Engineer: The target is 7,8-dihydroneopterin aldolase from Actinomycetota, an enzyme of folate synthesis, and the binder is a nanobody.

Target: MTDRIELKGIQAIGTIGVLPEEQERAQPFEVDITVESDLSKSGQTDSLNDTVNYAEVTEAIVTVVSNENHFLLERVAERIAEETLKIDRVEAVNITVKKMRPPVPHHLEYSAVTIRRER

Starting binder: EVQLVESGGGLVQPGGSLTLSCAASGFISLNKLTAWYRQAPGKKRELVAGIDSAGYKIYMDSVKGRFTISRDNAKNSVYLQMNSLRAEDTAVYYCATKVNPDGSTSPSDSRLLWGQGTLVTVSS

Modelled complex:
Amino acid sequence: MTDRIELKGIQAIGTIGVLPEEQERAQPFEVDITVESDLSKSGQTDSLNDTVNYAEVTEAIVTVVSNENHFLLERVAERIAEETLKIDRVEAVNITVKKMRPPVPHHLEYSAVTIRRER
Amino acid sequence: EVQLVESGGGLVQPGGSLTLSCAASGFISLNKLTAWYRQAPGKKRELVAGIDSAGYKIYMDSVKGRFTISRDNAKNSVYLQMNSLRAEDTAVYYCATKVNPDGSTSPSDSRLLWGQGTLVTVSS
């Protein structure tokens, strides 16, 4: 059984997509991440030094979405995985990146990709 | 004065090859997201191939296996090698790159800088 921390609904603005207008107009994205980490020590010590730093995970995600230039959601998800796996005590990540206003002529809540990466 | 300049277009027979070049002048670097788009008469401008700041490449299905995008940072240039050309590849080809006008990293300030385009005609 693998302990995990969930950060859901991380919102960020980005210019990710293959269409010219997607690259020129900021659009809303939402990221969910599940971080696999052994939480048994922090559960015993009640110490922030023994757990995953949530602020670092959130900052890494927002930085990739808002400050990097990419075409594809799966490329953004991969970059998020690369950066979050550098954070201390992070063993694996499950990441969903959602484009909240997908440029399709149909009713759709969002388009998304989900990946899992591990150390 | 800052511009993107495409070159290498021309008339070529079906099955032929061309290499398109995109060079930046001034202070613009092509080390960020850069792409080739094309526009045939009466159609919308469409992505052909792209390369991101880390060098990851994407291709539309219609050109995959025939076209190759590449970057030469020393020459501040991006290239599109086009092989096995077909009549449906006839279009004006545009280079575009991401820029931040004031050095900002904000998505709302980020935009595309476009070249003037180079015509590729594939005809017998």

Where do they meet?

Analyst: At a patch mostly of loops and helices spanning target residues I13 to A26 and S66 to R75. Numbering is sequential along each chain and follows no antibody scheme. All structures and binding effects here are computed predictions, not laboratory measurements.

Engineer: Would one anticipate weaker predicted binding from D to W at position 52 of the binder?

Analyst: Yes, far weaker binding is predicted. D52, in CDR2, hydrogen-bonds to target H70 and forms a salt bridge with target R75. The mutant has no reliable pose, perhaps because tryptophan is too bulky here. The starting design remains the running best.

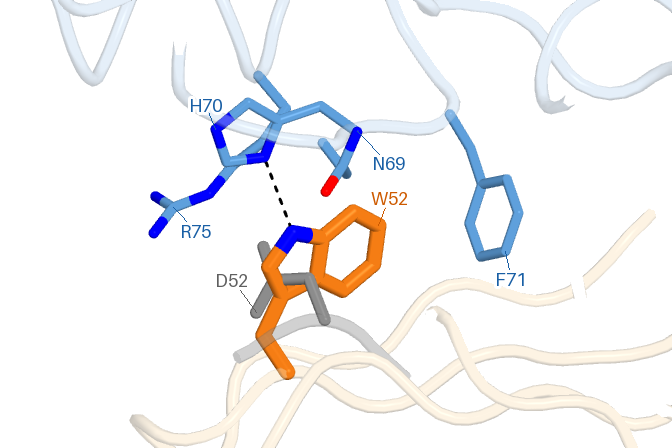
D to W at position 52, with the old side chain gray, the new one orange, and target N69, H70, F71 and R75 blue. In every panel, a dashed line is a polar contact in that particular model; the description keeps to bonds found in a majority of the models.

Engineer: Does S to K at position 110 weaken the interaction?

Analyst: No, the predicted interaction is essentially unaffected. S110, in CDR3, only grazes target T15, Q23, E24 and N69. Lysine reaches the backbone of target N67 with a hydrogen bond, but brings no evident benefit and is not kept.

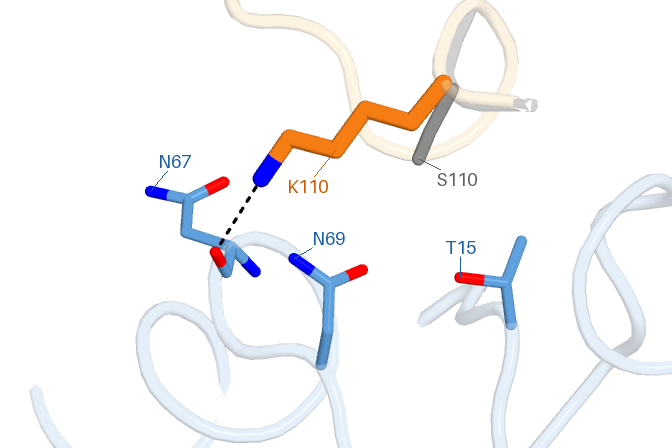
S to K at position 110, with target T15, N67 and N69.

Engineer: Rate this combination: G to F at position 50, Y to V at 56, I to L at 58 and T to V at 105.

Analyst: Very harmful to predicted binding. In CDR2, G50 brushes target F71, Y56 rests on target R75, and I58 lies against target F71 and L72. In CDR3, T105 meets target N67. The mutant cannot be placed with confidence, and this result alone singles out no mutation.

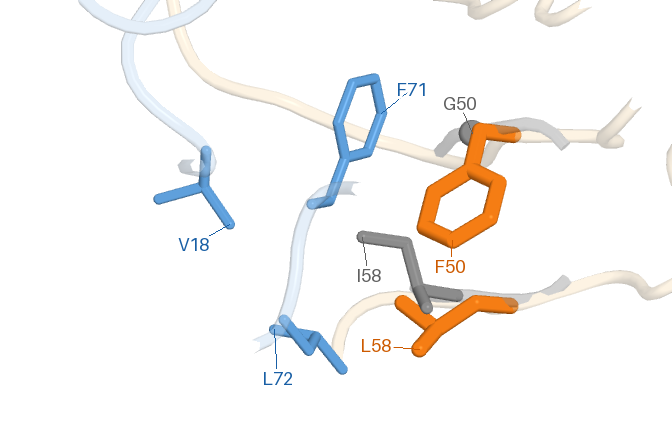
I to L at position 58 and G to F at 50, with target V18, F71 and L72.

Engineer: Is the mutant with L to I at position 112 expected to bind less well than the running best?

Analyst: Yes, weaker binding is predicted. L112, in CDR3, nestles against target P20, Q23 and E24. Isoleucine is equally hydrophobic but branches nearer the backbone, so shape may matter, though its contacts are uncertain.

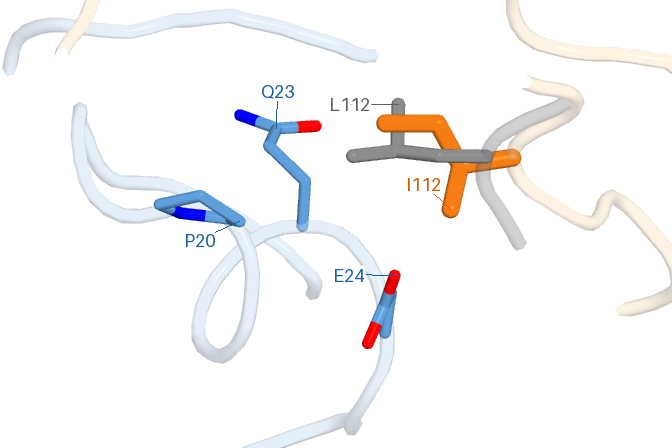
L to I at position 112, with target P20, Q23 and E24.

Engineer: Does G to K at position 50 weaken the interaction?

Analyst: Yes, it greatly weakens the modelled interaction. Glycine lightly touches target F71, while lysine yields no dependable pose. A long, charged side chain probably fits poorly beside that aromatic ring.

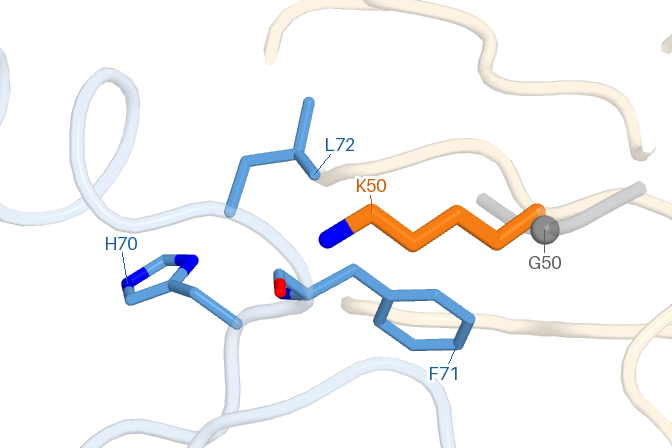
G to K at position 50, with target H70, F71 and L72.

Engineer: Rate T to S at position 105.

Analyst: Neutral, by prediction. Threonine sits against target N67, whereas serine, a methyl group smaller, only skims target S66 and N67. That packing seems to contribute little, and the running best is unchanged.

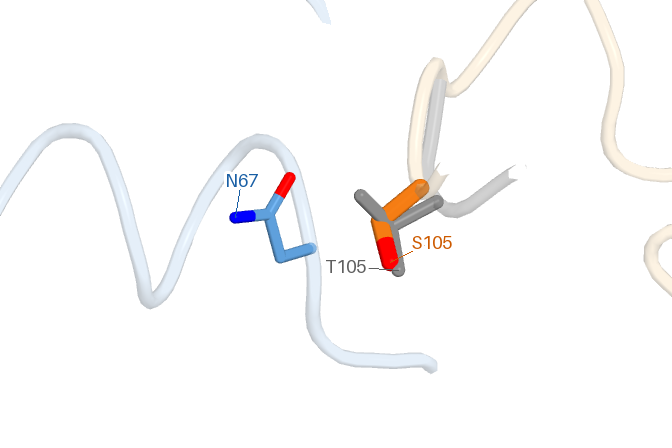
T to S at position 105, with target N67.

Engineer: Would one anticipate weaker predicted binding from I to L at position 58 alone?

Analyst: Yes, far weaker binding is predicted. Isoleucine fits against target F71 and L72, and moving its branch leaves the pose uncertain, suggesting a shape-sensitive contact. This mutation could suffice to explain the earlier combination's loss, although that does not clear the others.

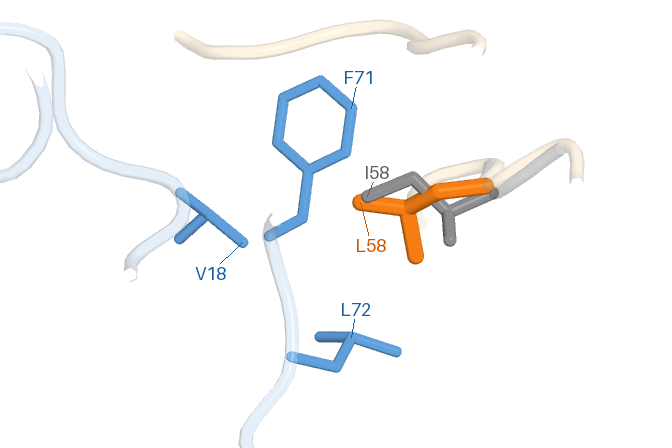
I to L at position 58, overlaid on the earlier design's pose, with target V18, F71 and L72.

Engineer: Does S to Y at position 108 weaken the interaction?

Analyst: No, the predicted interaction tightens. S108, in CDR3, scarcely reaches target A26, while tyrosine lies against both I13 and A26 of the target. Its ring plausibly covers nonpolar surface that serine leaves exposed. This mutant becomes the running best.

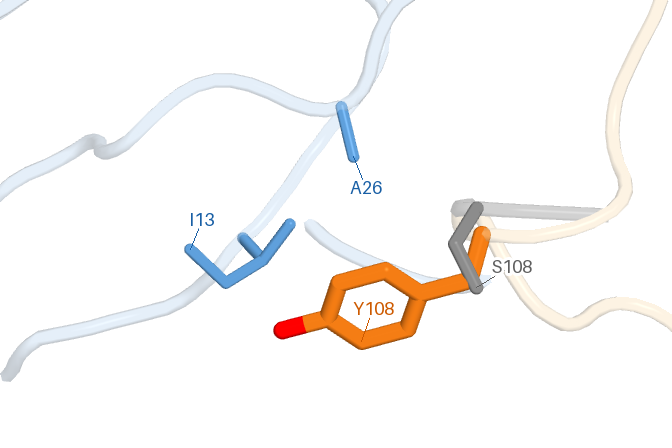
S to Y at position 108, with target I13 and A26.

Engineer: Rate L to Y at position 33, D to N at 52, S to N at 110 and L to N at 112 together.

Analyst: Strongly harmful, the prediction says. L33, in CDR1, sits among target Q23, N69, H70 and F71, where tyrosine may be crowded. Asparagine also removes the charge facing target R75 and the leucine against target P20. With no trustworthy pose, blame cannot be divided.

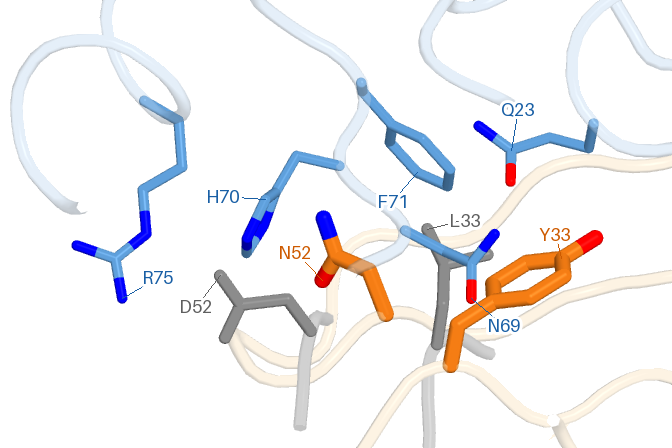
L to Y at position 33 and D to N at 52, with target Q23, N69, H70, F71 and R75.

Engineer: Would one expect weaker modelled binding from D to S at position 52, A to G at 54, K to I at 57 and S to T at 110?

Analyst: No, better binding is predicted. Position 52 gives up its bonds to target H70 and R75 and settles against target F71. Neighbouring binder S53 now packs against target N69 and hydrogen-bonds to its backbone, while binder K98 loses a bond to the backbone of target Q23. G54 and I57 make no lasting contact, and T110 only grazes the target. Smaller residues may let CDR2 sit closer, but no mutation is isolated. All four enter the running best.

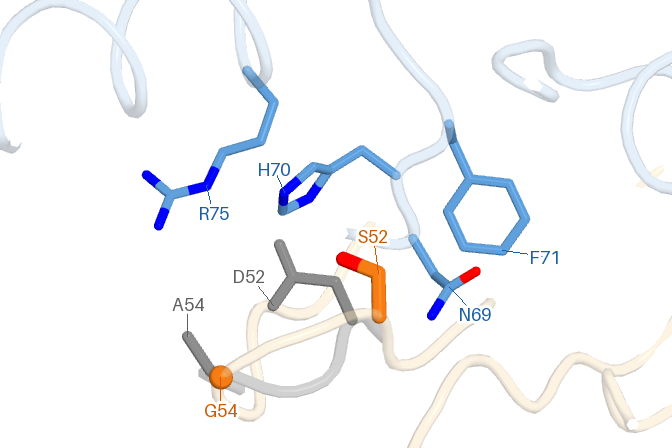
D to S at position 52 and A to G at 54, with target N69, H70, F71 and R75.

Engineer: Does S to R at position 53 weaken the interaction?

Analyst: Yes, it weakens the predicted interaction. Serine's hold on target N69 disappears, and arginine finds no steady partner. Binder S52 leaves target F71, and binder K98 rearranges its hydrogen bonds. A bond gained between binder W114 and target E24 does not make up the loss. A small hydroxyl side chain seems better suited to approaching the target backbone.

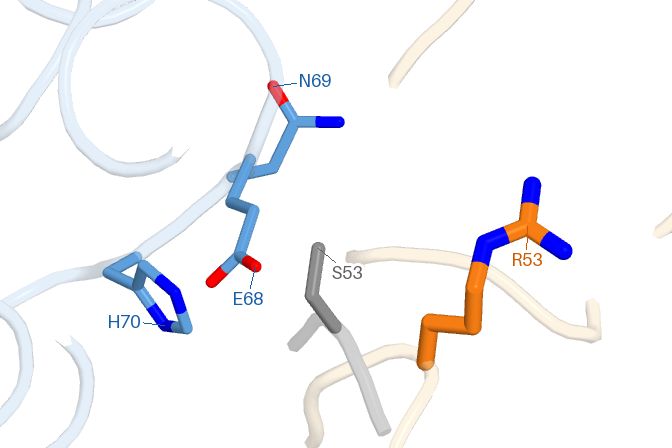
S to R at position 53, with target E68, N69 and H70.

Engineer: Rate L to V at position 112.

Analyst: Very harmful, as modelled. Valine still meets target Q23 and E24, but loses target P20 and leucine's backbone hydrogen bond to E24. Binder S52 also loses its packing and S53 its hydrogen bonds, so the shorter side chain may shift how the whole nanobody sits.

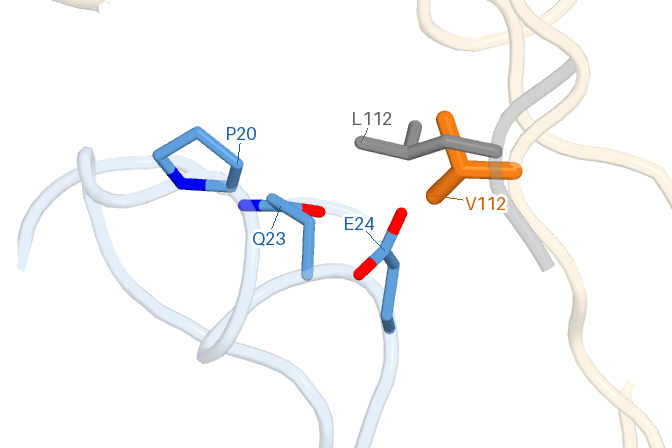
L to V at position 112, with target P20, Q23 and E24.

Engineer: Would one anticipate weaker predicted binding from K to Y at position 98?

Analyst: Yes, much weaker binding is predicted. K98, in CDR3, hydrogen-bonds to target T15, Q23 and N69, linking both stretches of the site. The mutant has no credible pose, and a rigid ring probably cannot replace lysine's flexible reach and amino group.

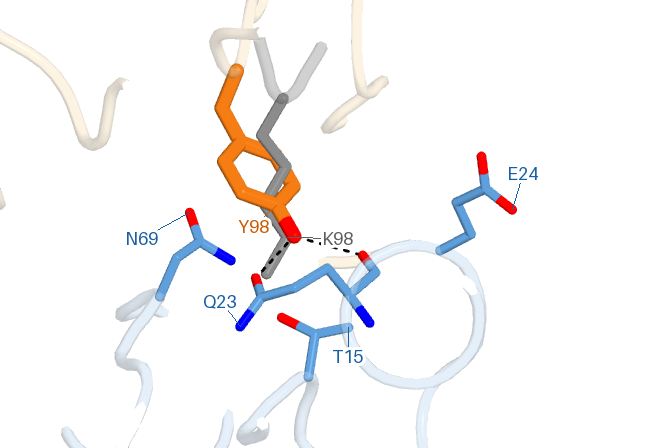
K to Y at position 98, with target T15, Q23, E24 and N69.

Engineer: Does combining L to I at position 33, S to E at 52, Y to F at 108 and L to Q at 112 weaken the interaction?

Analyst: Yes, the computed interaction weakens. E52 restores the hydrogen bond to target H70 and the salt bridge to target R75. However, I33 loses target Q23, F108 loses target A26, Q112 keeps only target E24, and binder S53 lets go of target N69. The salt bridge apparently cannot offset those losses.

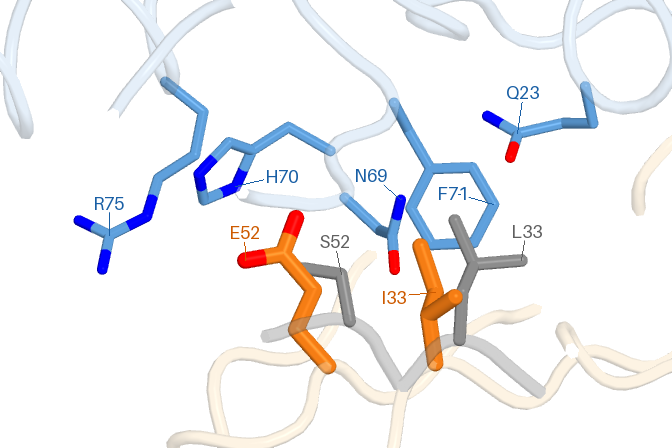
L to I at position 33 and S to E at 52, with target Q23, N69, H70, F71 and R75.

Engineer: Rate S to Q at position 52, K to Y at 98, Y to W at 108 and R to H at 111 together.

Analyst: Most likely very harmful, going by the prediction. No reliable pose emerges to show the new contacts. R111, in CDR3, only brushes target E24, but the other three positions make firm contacts. Tyrosine at 98 is damaging alone and could account for the result.

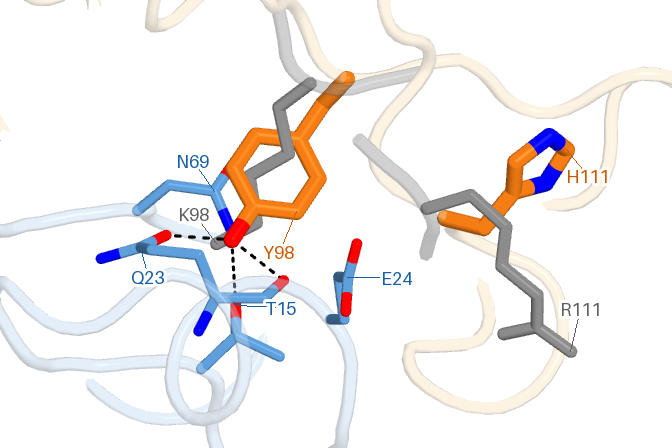
K to Y at position 98 and R to H at 111, with target T15, Q23, E24 and N69.

Engineer: Would one expect weaker modelled binding from K to E at position 32, I to V at 58, Y to N at 108 and L to N at 112?

Analyst: Yes, the predicted binding is far weaker. Position 32, in CDR1, still just skims target N69, and V58 retains target F71 and L72. But N108 hardly reaches target I13 and A26, and N112 hydrogen-bonds to target E24 while losing target P20 and Q23. Binder S52 and S53 lose contacts too. Reduced packing in CDR3 is a plausible cause.

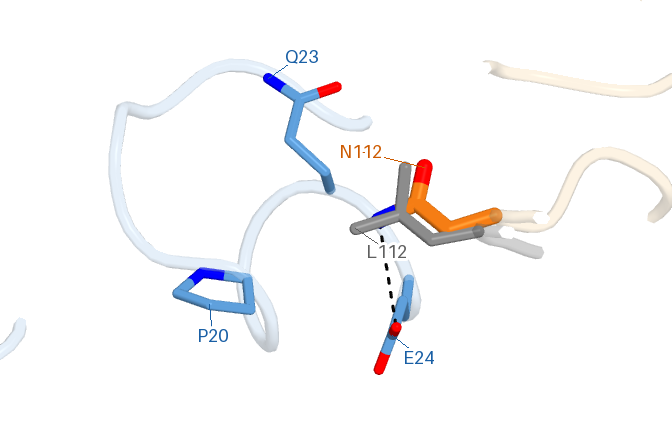
L to N at position 112, with target P20, Q23 and E24.

Engineer: Does L to G at position 112 weaken the interaction?

Analyst: Yes, it is predicted to weaken it severely. Glycine has no side chain to lay against target P20, Q23 and E24, and may also loosen the loop. The pose becomes uncertain.

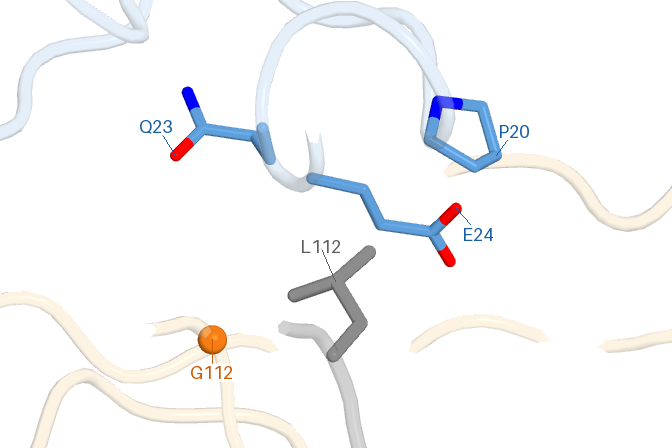
L to G at position 112, with target P20, Q23 and E24.

Engineer: Which design is best overall?

Analyst: The one carrying D to S at position 52, A to G at 54, K to I at 57, S to Y at 108 and S to T at 110. Its predicted binding is far better than the starting design's, and its interface is modelled with confidence.

Final binder: EVQLVESGGGLVQPGGSLTLSCAASGFISLNKLTAWYRQAPGKKRELVAGISSGGYIIYMDSVKGRFTISRDNAKNSVYLQMNSLRAEDTAVYYCATKVNPDGSTSPYDTRLLWGQGTLVTVSS

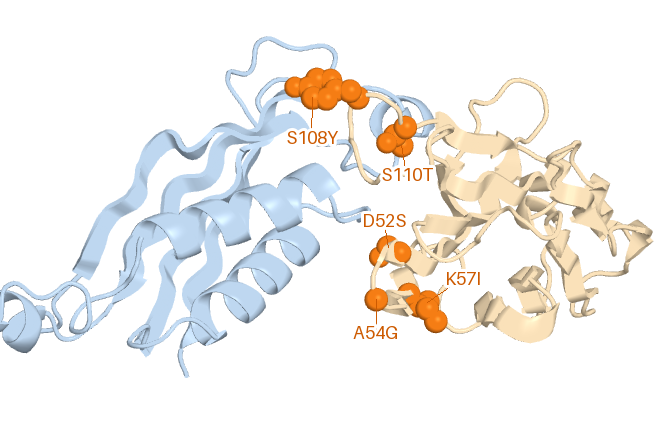
The final complex, with the target pale blue, the binder pale orange and side chains that differ from the start as orange spheres.

Engineer: What does this target want from a binder?

Analyst: The predictions favor closely fitted hydrophobic side chains around target F71, supplied by binder L33, A35, L47 and I58, with glycine leaving room at 50. They favor leucine at 112 against target P20, Q23 and E24, lysine at 98 among target T15, Q23 and N69, and tyrosine at 108 over target I13 and A26. In CDR2 they favor serine at 53 against the backbone of target N69, an arrangement seen with small neighbours and no salt bridge to target R75. Binder Y37, Y56, P107 and W114 also line the interface, though no mutant isolates their roles.

They disfavor tryptophan at 52, lysine at 50, arginine at 53, tyrosine at 98 and shorter side chains at 112. Even exchanging leucine and isoleucine at 58 or 112 lowers predicted binding, so preserve shape there as well as hydrophobicity.